F58, an aromatic residue on a helix of the target, is the landmark of this binding site. The target is a beta-hydroxyacyl-ACP dehydratase from Nocardia, a member of an enzyme family that removes water during fatty acid synthesis. Around F58 lie the nonpolar helix residues V57 and I60, the acidic E61, a strand running from L80 to F88, and a loop containing R9 and P12.

Target sequence: MAELVRPRRAVPLSALDHFESISEMASGVEIVAKKLIRADDPYLIGHYPDFPIYPGVFIIESVGQAVEALVRSKQVSAELIAIGSVRFIAPVLPGDMLSIRCRCVYEPDVRLAVRADCQNDNDVKVAQMRLKFQLCGRADV

The binder is a 90-residue miniprotein. In the starting model, its first helix reaches F58 through F9 and L13, its short strand pairs with the target strand, and its second helix covers V57, I60 and I83 of the target. Both the structures and the verdicts on binding below come from computation; nothing here has been measured.

Starting design: GYDELMERFEELLVELDEIVQPGGQPFSMKAEGAAPESRDAKTARAIILKLKLLRMLRRMYENGTDTADEVAAAEEVIDQLIEAIQAVNN

This is the structural model for those sequences.
Amino acid sequence: MAELVRPRRAVPLSALDHFESISEMASGVEIVAKKLIRADDPYLIGHYPDFPIYPGVFIIESVGQAVEALVRSKQVSAELIAIGSVRFIAPVLPGDMLSIRCRCVYEPDVRLAVRADCQNDNDVKVAQMRLKFQLCGRADV
Amino acid sequence: GYDELMERFEELLVELDEIVQPGGQPFSMKAEGAAPESRDAKTARAIILKLKLLRMLRRMYENGTDTADEVAAAEEVIDQLIEAIQAVNN
Repeated sequence: MAELVRPRRAVPLSALDHFESISEMASGVEIVAKKLIRADDPYLIGHYPDFPIYPGVFIIESVGQAVEALVRSKQVSAELIAIGSVRFIAPVLPGDMLSIRCRCVYEPDVRLAVRADCQNDNDVKVAQMRLKFQLCGRADV
Repeated sequence: GYDELMERFEELLVELDEIVQPGGQPFSMKAEGAAPESRDAKTARAIILKLKLLRMLRRMYENGTDTADEVAAAEEVIDQLIEAIQAVNN
């Protein structure tokens, strides 16, 4: 009996596995977080079956999820509203451990400026970026 | 519903990835301070829209819902993303 072979369906990205640290600093907050890029990650299979590369745009989502985790403890959410700059320096491949270091500075109008430096587990720089997020803050201050 | 939106999202991923990292090559852009009609500013807008669509799809997946209103909102973002990608290429 042959069962129907269904194509793999992409599921929404779980862009981080582990937070190593969240540190208060004089200029803001620093987050260090990691994700293992698994060979069976649904987002690797979608559009590069012969050449699986973790899309650089999803590295930006990993930074977004780190920011979301930071601000969730303060009961706000974060929306990406600007990309100041981004560099995708080297490819991120199945088996790589993606490590992101996010330096976050609070700005006026309930915004968060984020500079992120991303590397694999061989200390190879894979991405750098400057992003801005809009926070949905509490109105009852 | 959701499955159809995810398929469209994946199709647009390929198109945007060819703009941002053709063949996985190094890429850089600086949109801060750039003219709104510059390639870098247009590319930044396309990336922001793609990530907005991804977050809408994640919410539908996590909630187990794809109401008509949610689908219509995601389709509007898809239309904006298609226009943004075309603007980068033009």

## Candidate 1: Q21D

If Q21D is introduced, the predicted verdict for binding is no change. Q21 sits in the loop after the binder's first helix, where its side chain hydrogen-bonds to the backbone of target G56 and rests against target F88. D21 keeps the hydrogen bond but loses F88, and binder L54 also loses its contact with target F58. The retained polar contact may offset these losses. The starting design remains the best design so far.

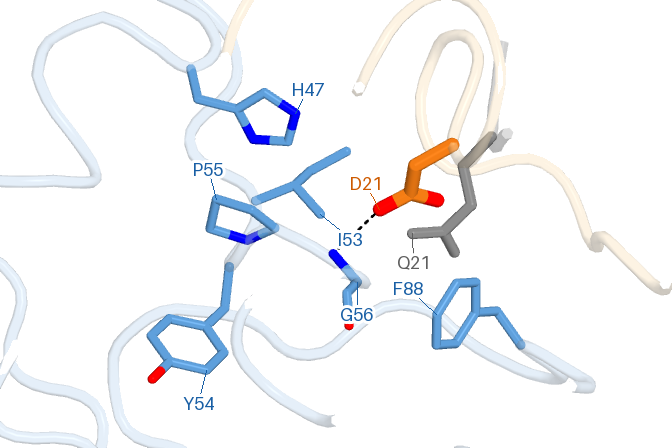
Close-up of Q21D, with the old side chain in gray, the new one in orange and target residues including G56 and F88 in blue. These views use one predicted model apiece and draw its polar contacts as dashes; some don't hold up in repeat predictions, and the text doesn't count them.

## Candidate 2: D17N and R58F

Introduced together into the best design so far, D17N and R58F are predicted to produce a large loss in binding. D17, on the binder's first helix, makes only light contact with target Y48, P55 and V57. R58, on the second helix, lies against target P12 and forms a salt bridge with target E61. The model gives no reliable placement for the double variant, so its new contacts cannot be read. Phenylalanine cannot replace the charge of R58, which may contribute, but the two substitutions are not separated. Neither is carried forward.

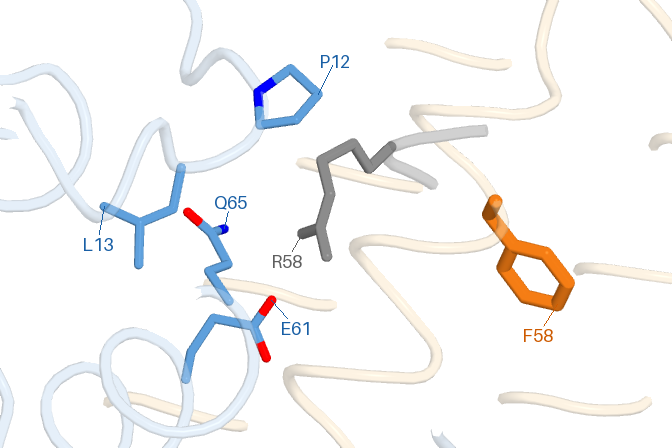
Close-up of R58F, laid onto the earlier design's pose, with target residues P12, L13, E61 and Q65.

## Candidate 3: F27Q and K30A

In this binder, F27Q and K30A together are predicted not to alter binding. Both residues are on the binder's strand. F27 pairs with target F88 through the backbone and also lays its ring against that residue; Q27 keeps only the pairing. At position 30, lysine and alanine alike make slight contact with target G84 and S85, while binder I47 gains target I60. The result may reflect the surviving backbone pairing, which does not require an aromatic side chain. The best design so far is unchanged.

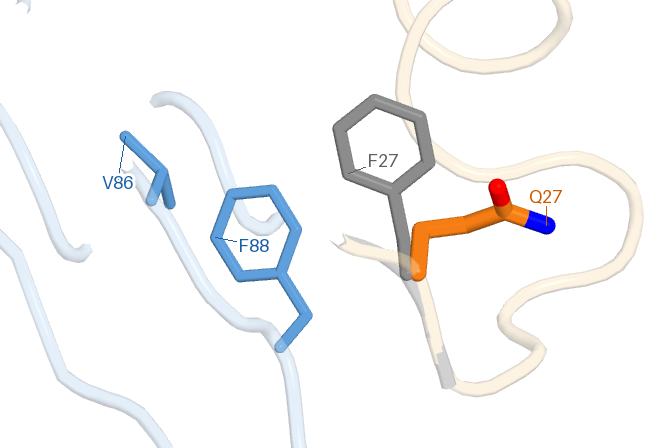
Close-up of F27Q beside target V86 and F88.

## Candidate 4: D3Y

If D3Y is introduced, the expected verdict for binding is no change. Near the start of the binder's first helix, D3 forms a salt bridge with target R9. Y3 gives that up and rests against target A10 instead, while binder L54 loses target F58. A nonpolar contact may be compensating for the lost charge pair. The substitution is not carried forward.

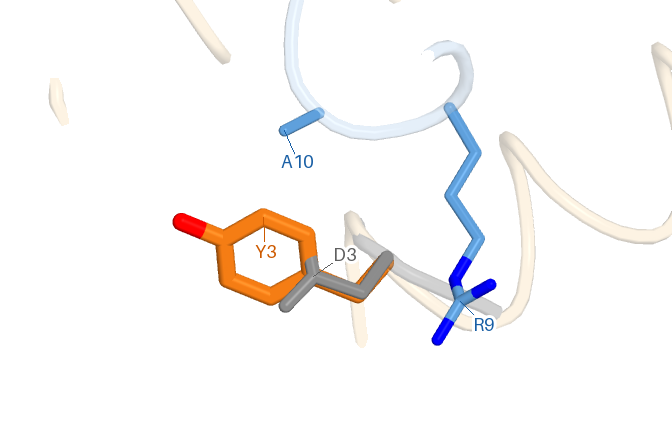
Close-up of D3Y, with the old binder laid onto the new pose, beside target R9 and A10.

## Candidate 5: A44L

Introduced into the best design so far, A44L is predicted to produce a loss in binding. A44 lies on the binder's second helix, against target I83. L44 touches the same residue, but the surroundings shift: binder Y2 loses target P12 and M29 loses target I83, while P26 gains target I89 and K30 gains target S85. The bulkier leucine may crowd a place that suits a small side chain. Alanine stays at this position.

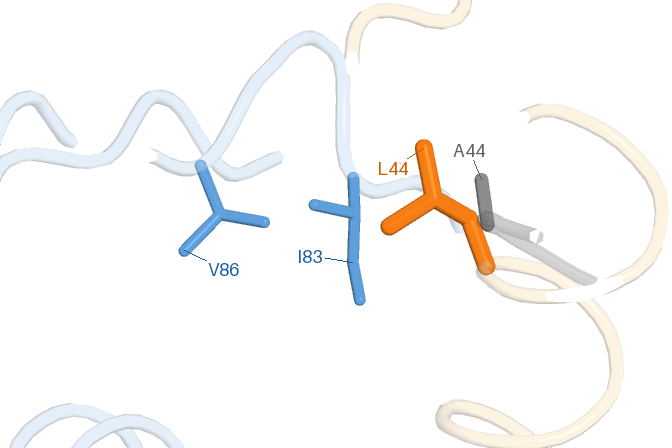
Close-up of A44L beside target I83 and V86.

## Candidate 6: E10Q and E32T

In this binder, E10Q and E32T together are modelled as leaving binding unaltered. E10, on the first helix, lightly touches target A10; Q10 lightly touches target Y43 instead. E32, in the loop after the strand, pairs with target G84 through the backbone and forms a salt bridge with target R130. T32 keeps the pairing, loses the salt bridge and adds a side-chain hydrogen bond to the backbone of G84. Binder D66 also gains a salt bridge with target R9, so new polar contacts may make up for the lost one. The best design so far stands.

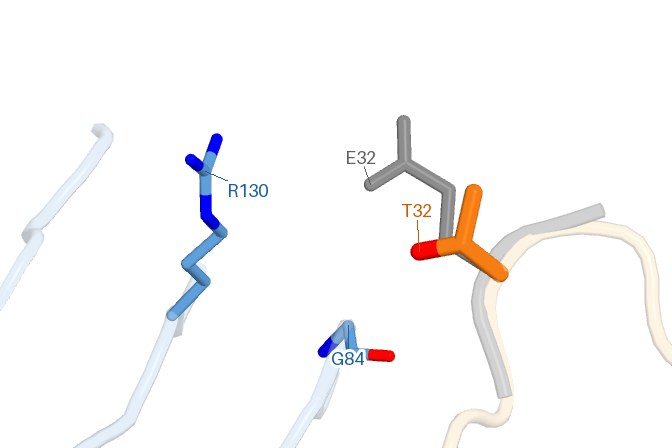
Close-up of E32T beside target G84 and R130.

## Candidate 7: V20L

If V20L is introduced, the predicted verdict for binding is no change. V20, in the loop after the first helix, rests against target F88. The longer L20 reaches both V57 and F88 of the target. Elsewhere, binder L16 gains target V57, but I47 loses it, and L54 loses target F58. The added nonpolar contact may simply be balanced by these losses. Valine is retained.

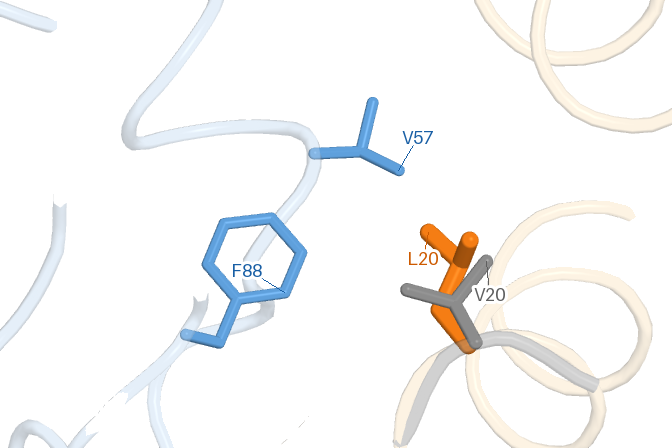
Close-up of V20L beside target V57 and F88.

## Candidate 8: M6E and I48L

Introduced together into the best design so far, M6E and I48L are predicted to produce no net change in binding. On the first helix, M6 and E6 both contact target A10. On the second helix, I48 lies against target L80, A82 and I83, whereas L48 contacts L80, I81 and I83. Isoleucine and leucine are similar in size and polarity, which may explain why the latter exchange is tolerated. Neither substitution is kept.

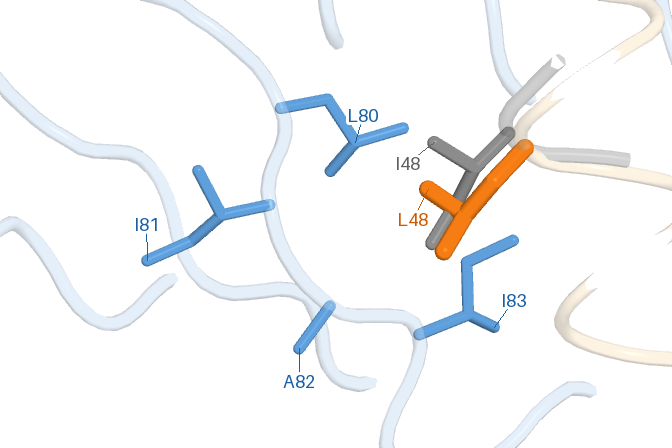
Close-up of I48L beside target L80, I81, A82 and I83.

## Candidate 9: L13Y and Y61N

In this binder, L13Y and Y61N together are expected not to alter binding. L13, on the first helix, contacts target H47 and F58. Y13 keeps F58, gains P55 and adds a side-chain hydrogen bond to the backbone of target Y43. Y61, on the second helix, touches target V11 and P12, while N61 retains only P12. Gains at one position may offset the loss at the other, but the pair does not separate them. The best design so far is unchanged.

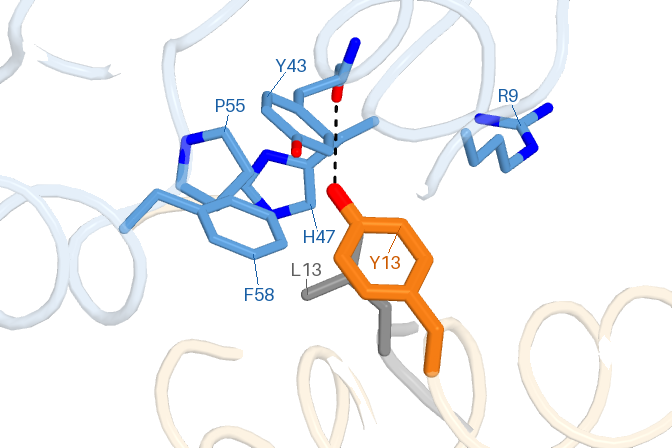
Close-up of L13Y beside target Y43, H47, P55 and F58.

## Candidate 10: Y2L and L16F

If Y2L and L16F are introduced together, the predicted verdict for binding is no change. Y2, at the start of the first helix, rests against target P12; L2 makes only slight contact with target R6. Further along that helix, L16 has no steady contact with the target, whereas F16 reaches V57. Binder M6, L13 and I47 lose contacts with target A10, F58 and V57, respectively. The new aromatic contact may offset some of this loss. Neither substitution is carried forward.

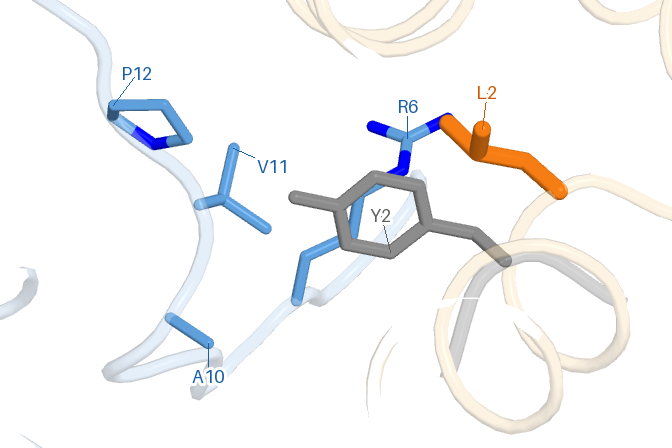
Close-up of Y2L beside target R6, A10, V11 and P12.

## Candidate 11: D17L

Introduced into the best design so far, D17L is predicted to produce a gain in binding. D17 only brushes target Y48, P55 and V57 from the first helix; L17 settles firmly against all three. Binder Y2 shifts from target P12 to R9, which Y61 also gains. A nonpolar side chain probably suits this largely nonpolar surface better than a charged one. D17L is carried forward, and the design containing it becomes the best design so far.

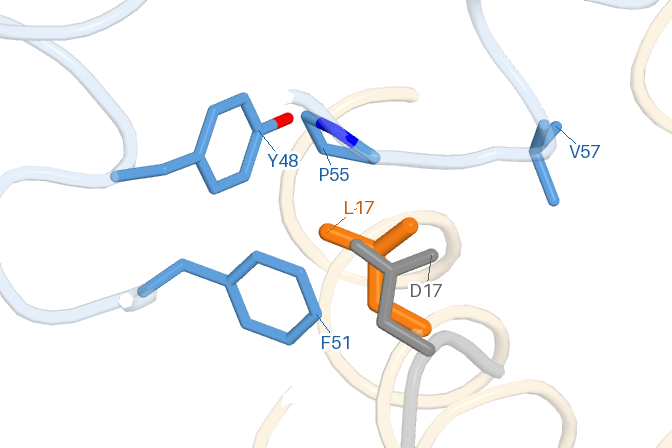
Close-up of D17L beside target Y48, F51, P55 and V57.

## Candidate 12: L17F and K50N

In this binder, L17F and K50N together are predicted not to alter binding. F17 keeps target Y48 and P55, adds H47 and I53, and gives up V57. On the second helix, K50 has no steady target contact, and N50 only lightly touches V57. Binder V20 loses target V57, while Y2 and Y61 lose target R9. The larger aromatic side chain may exchange contacts rather than add a net benefit. Leucine 17 and lysine 50 remain.

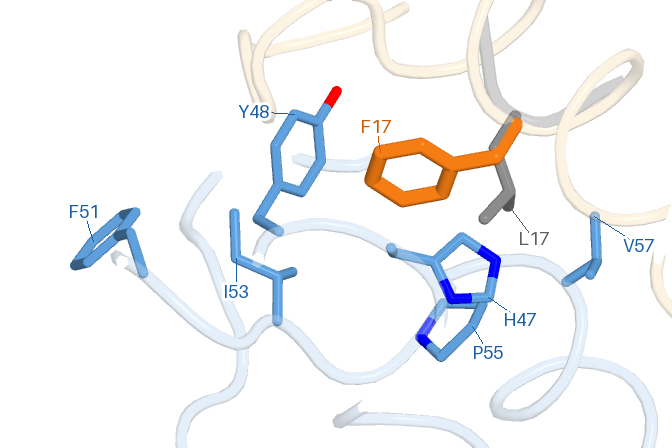
Close-up of L17F beside target H47, Y48, I53, P55 and V57.

## Candidate 13: P26K

If P26K is introduced, the computed verdict for binding is no change. P26 lies in the loop just before the binder's strand and makes slight contact with target F88 and I89. K26 rests more firmly against I89 but no longer touches F88. This small exchange at the edge of the interface may matter little. Proline is retained.

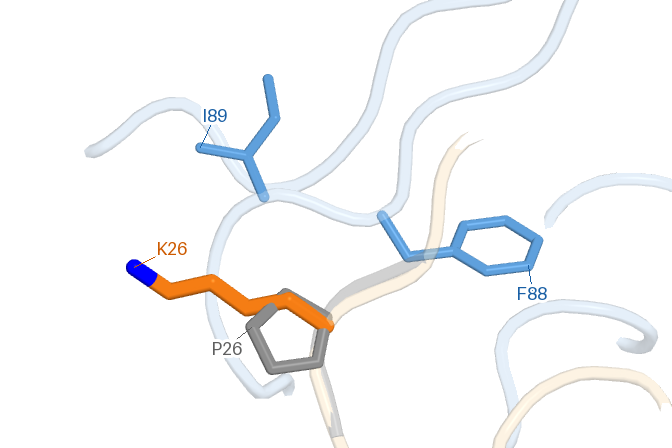
Close-up of P26K beside target F88 and I89.

## Candidate 14: E32S

Introduced into the best design so far, E32S is predicted to produce no net change in binding. S32 keeps the backbone pairing and close contact with target G84 but, having no charge, loses the salt bridge with target R130. Binder D3 gains a salt bridge with target R9, while Y61 loses contact with that residue. The new charge pair may compensate for the old one. Glutamate stays.

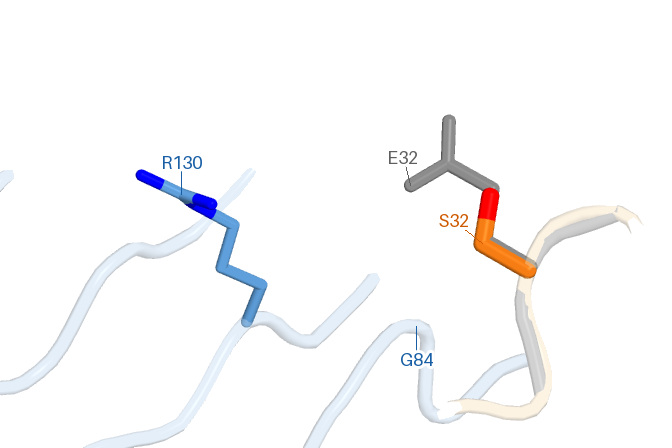
Close-up of E32S beside target G84 and R130.

## Candidate 15: L17M

In this binder, L17M is predicted not to alter binding. M17 keeps the contacts with target P55 and V57 but loses Y48. Methionine is also nonpolar, which may be why the change is tolerated. The best design so far keeps L17.

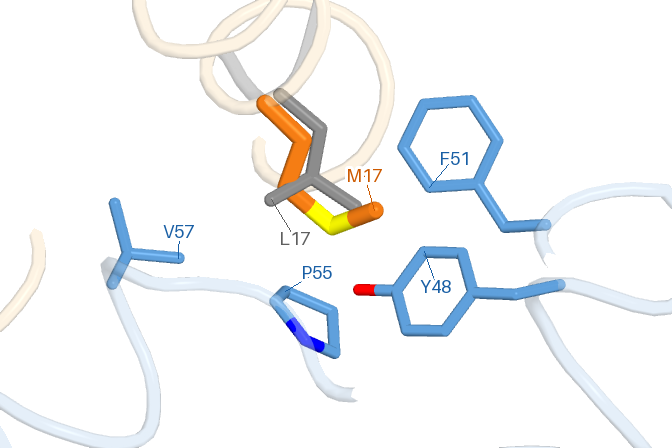
Close-up of L17M beside target Y48, P55 and V57.

## Candidate 16: K50F and E62D

If K50F and E62D are introduced together, the predicted verdict for binding is improvement. Both positions are on the second helix. K50 has no steady target contact, whereas F50 lies against target F58; position 62 has none before or after. The side chains of binder R55 and R58 gain hydrogen bonds to the backbones of target G64 and P12, although R58 loses its salt bridge with E61. The new aromatic contact is a plausible contributor, but the pair does not isolate it. Both substitutions are carried forward with D17L as the best design so far.

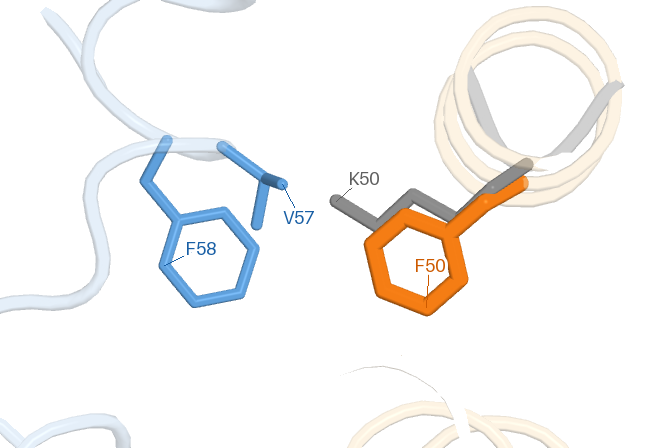
Close-up of K50F beside target V57 and F58.

## Candidate 17: Y2N and S28T

Introduced together into the best design so far, Y2N and S28T are predicted to produce no net change in binding. Y2 now rests against target R9 and P12, and its side chain hydrogen-bonds to the backbone of A10. N2 loses all steady target contact. On the strand, S28 lightly touches target V86 and R87, while T28 settles against R87. Binder V20 regains target F88, but Y61 loses V11. These scattered changes do not clearly explain the balance. Neither substitution is kept.

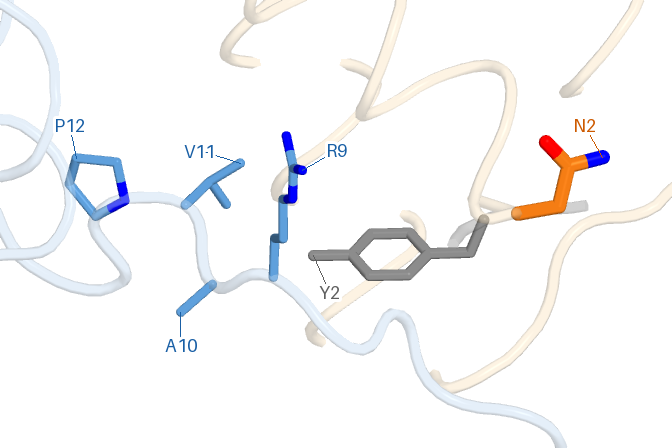
Close-up of Y2N beside target R9, A10, V11 and P12.

## Candidate 18: E32D

In this binder, E32D is predicted not to alter binding. D32 preserves the backbone pairing with target G84, the contact with that residue and the salt bridge with target R130. Both side chains are acidic, which probably accounts for the similarity. Glutamate remains in the best design so far.

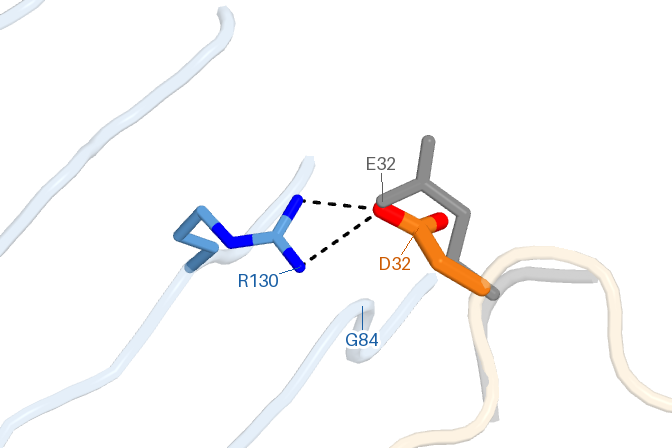
Close-up of E32D beside target G84 and R130.

## The final design

The overall best design carries D17L, K50F and E62D. It is predicted to bind far better than the starting design, and its interface is modelled with confidence.

Final design: GYDELMERFEELLVELLEIVQPGGQPFSMKAEGAAPESRDAKTARAIILFLKLLRMLRRMYDNGTDTADEVAAAEEVIDQLIEAIQAVNN

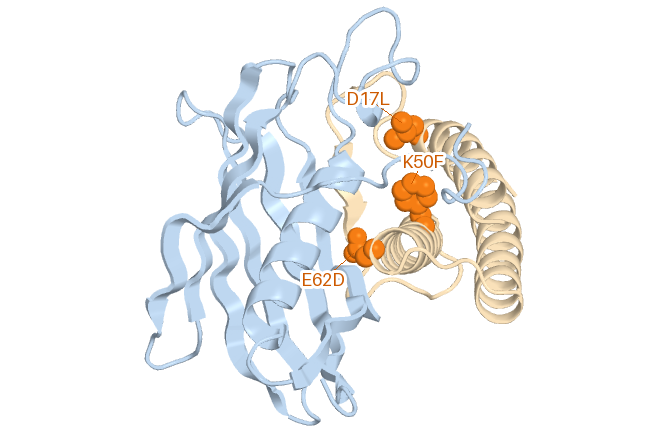
The whole final complex, with the target in pale blue, the binder in pale orange and the side chains that differ from the start shown as orange spheres.

## What this target wants from a binder

The predictions favor a nonpolar side chain at binder position 17, facing target Y48 and P55. Leucine improves on aspartate there, and methionine performs about as well as leucine; phenylalanine also holds level, though it was tested alongside K50N. At position 50, phenylalanine facing target F58 is promising, with the reservation that its gain came together with E62D.

Binder position 44, beside target I83, favors a small residue: alanine is preferred to leucine. Position 48 faces target L80 and I83 and appears to accept either isoleucine or leucine, although the leucine was tested with M6E.

The binder's strand and the loop after it pair with target G84, V86 and F88 through the backbone. That pairing persists where side chains change at positions 27 and 32, so it is worth preserving, though its removal was never tested. At position 32, glutamate, aspartate, serine and threonine all perform similarly, so a salt bridge with target R130 seems optional. The threonine result carries the added uncertainty of E10Q.

The first-helix end near target R9 and P12 is also forgiving: changes at binder positions 2 and 3 bring no predicted gain or loss, though those at position 2 were paired with others. The clearest things to avoid are a bulky residue at 44 and a charged one at 17. Combining D17N with R58F is also strongly disfavored, but which substitution is responsible remains unresolved.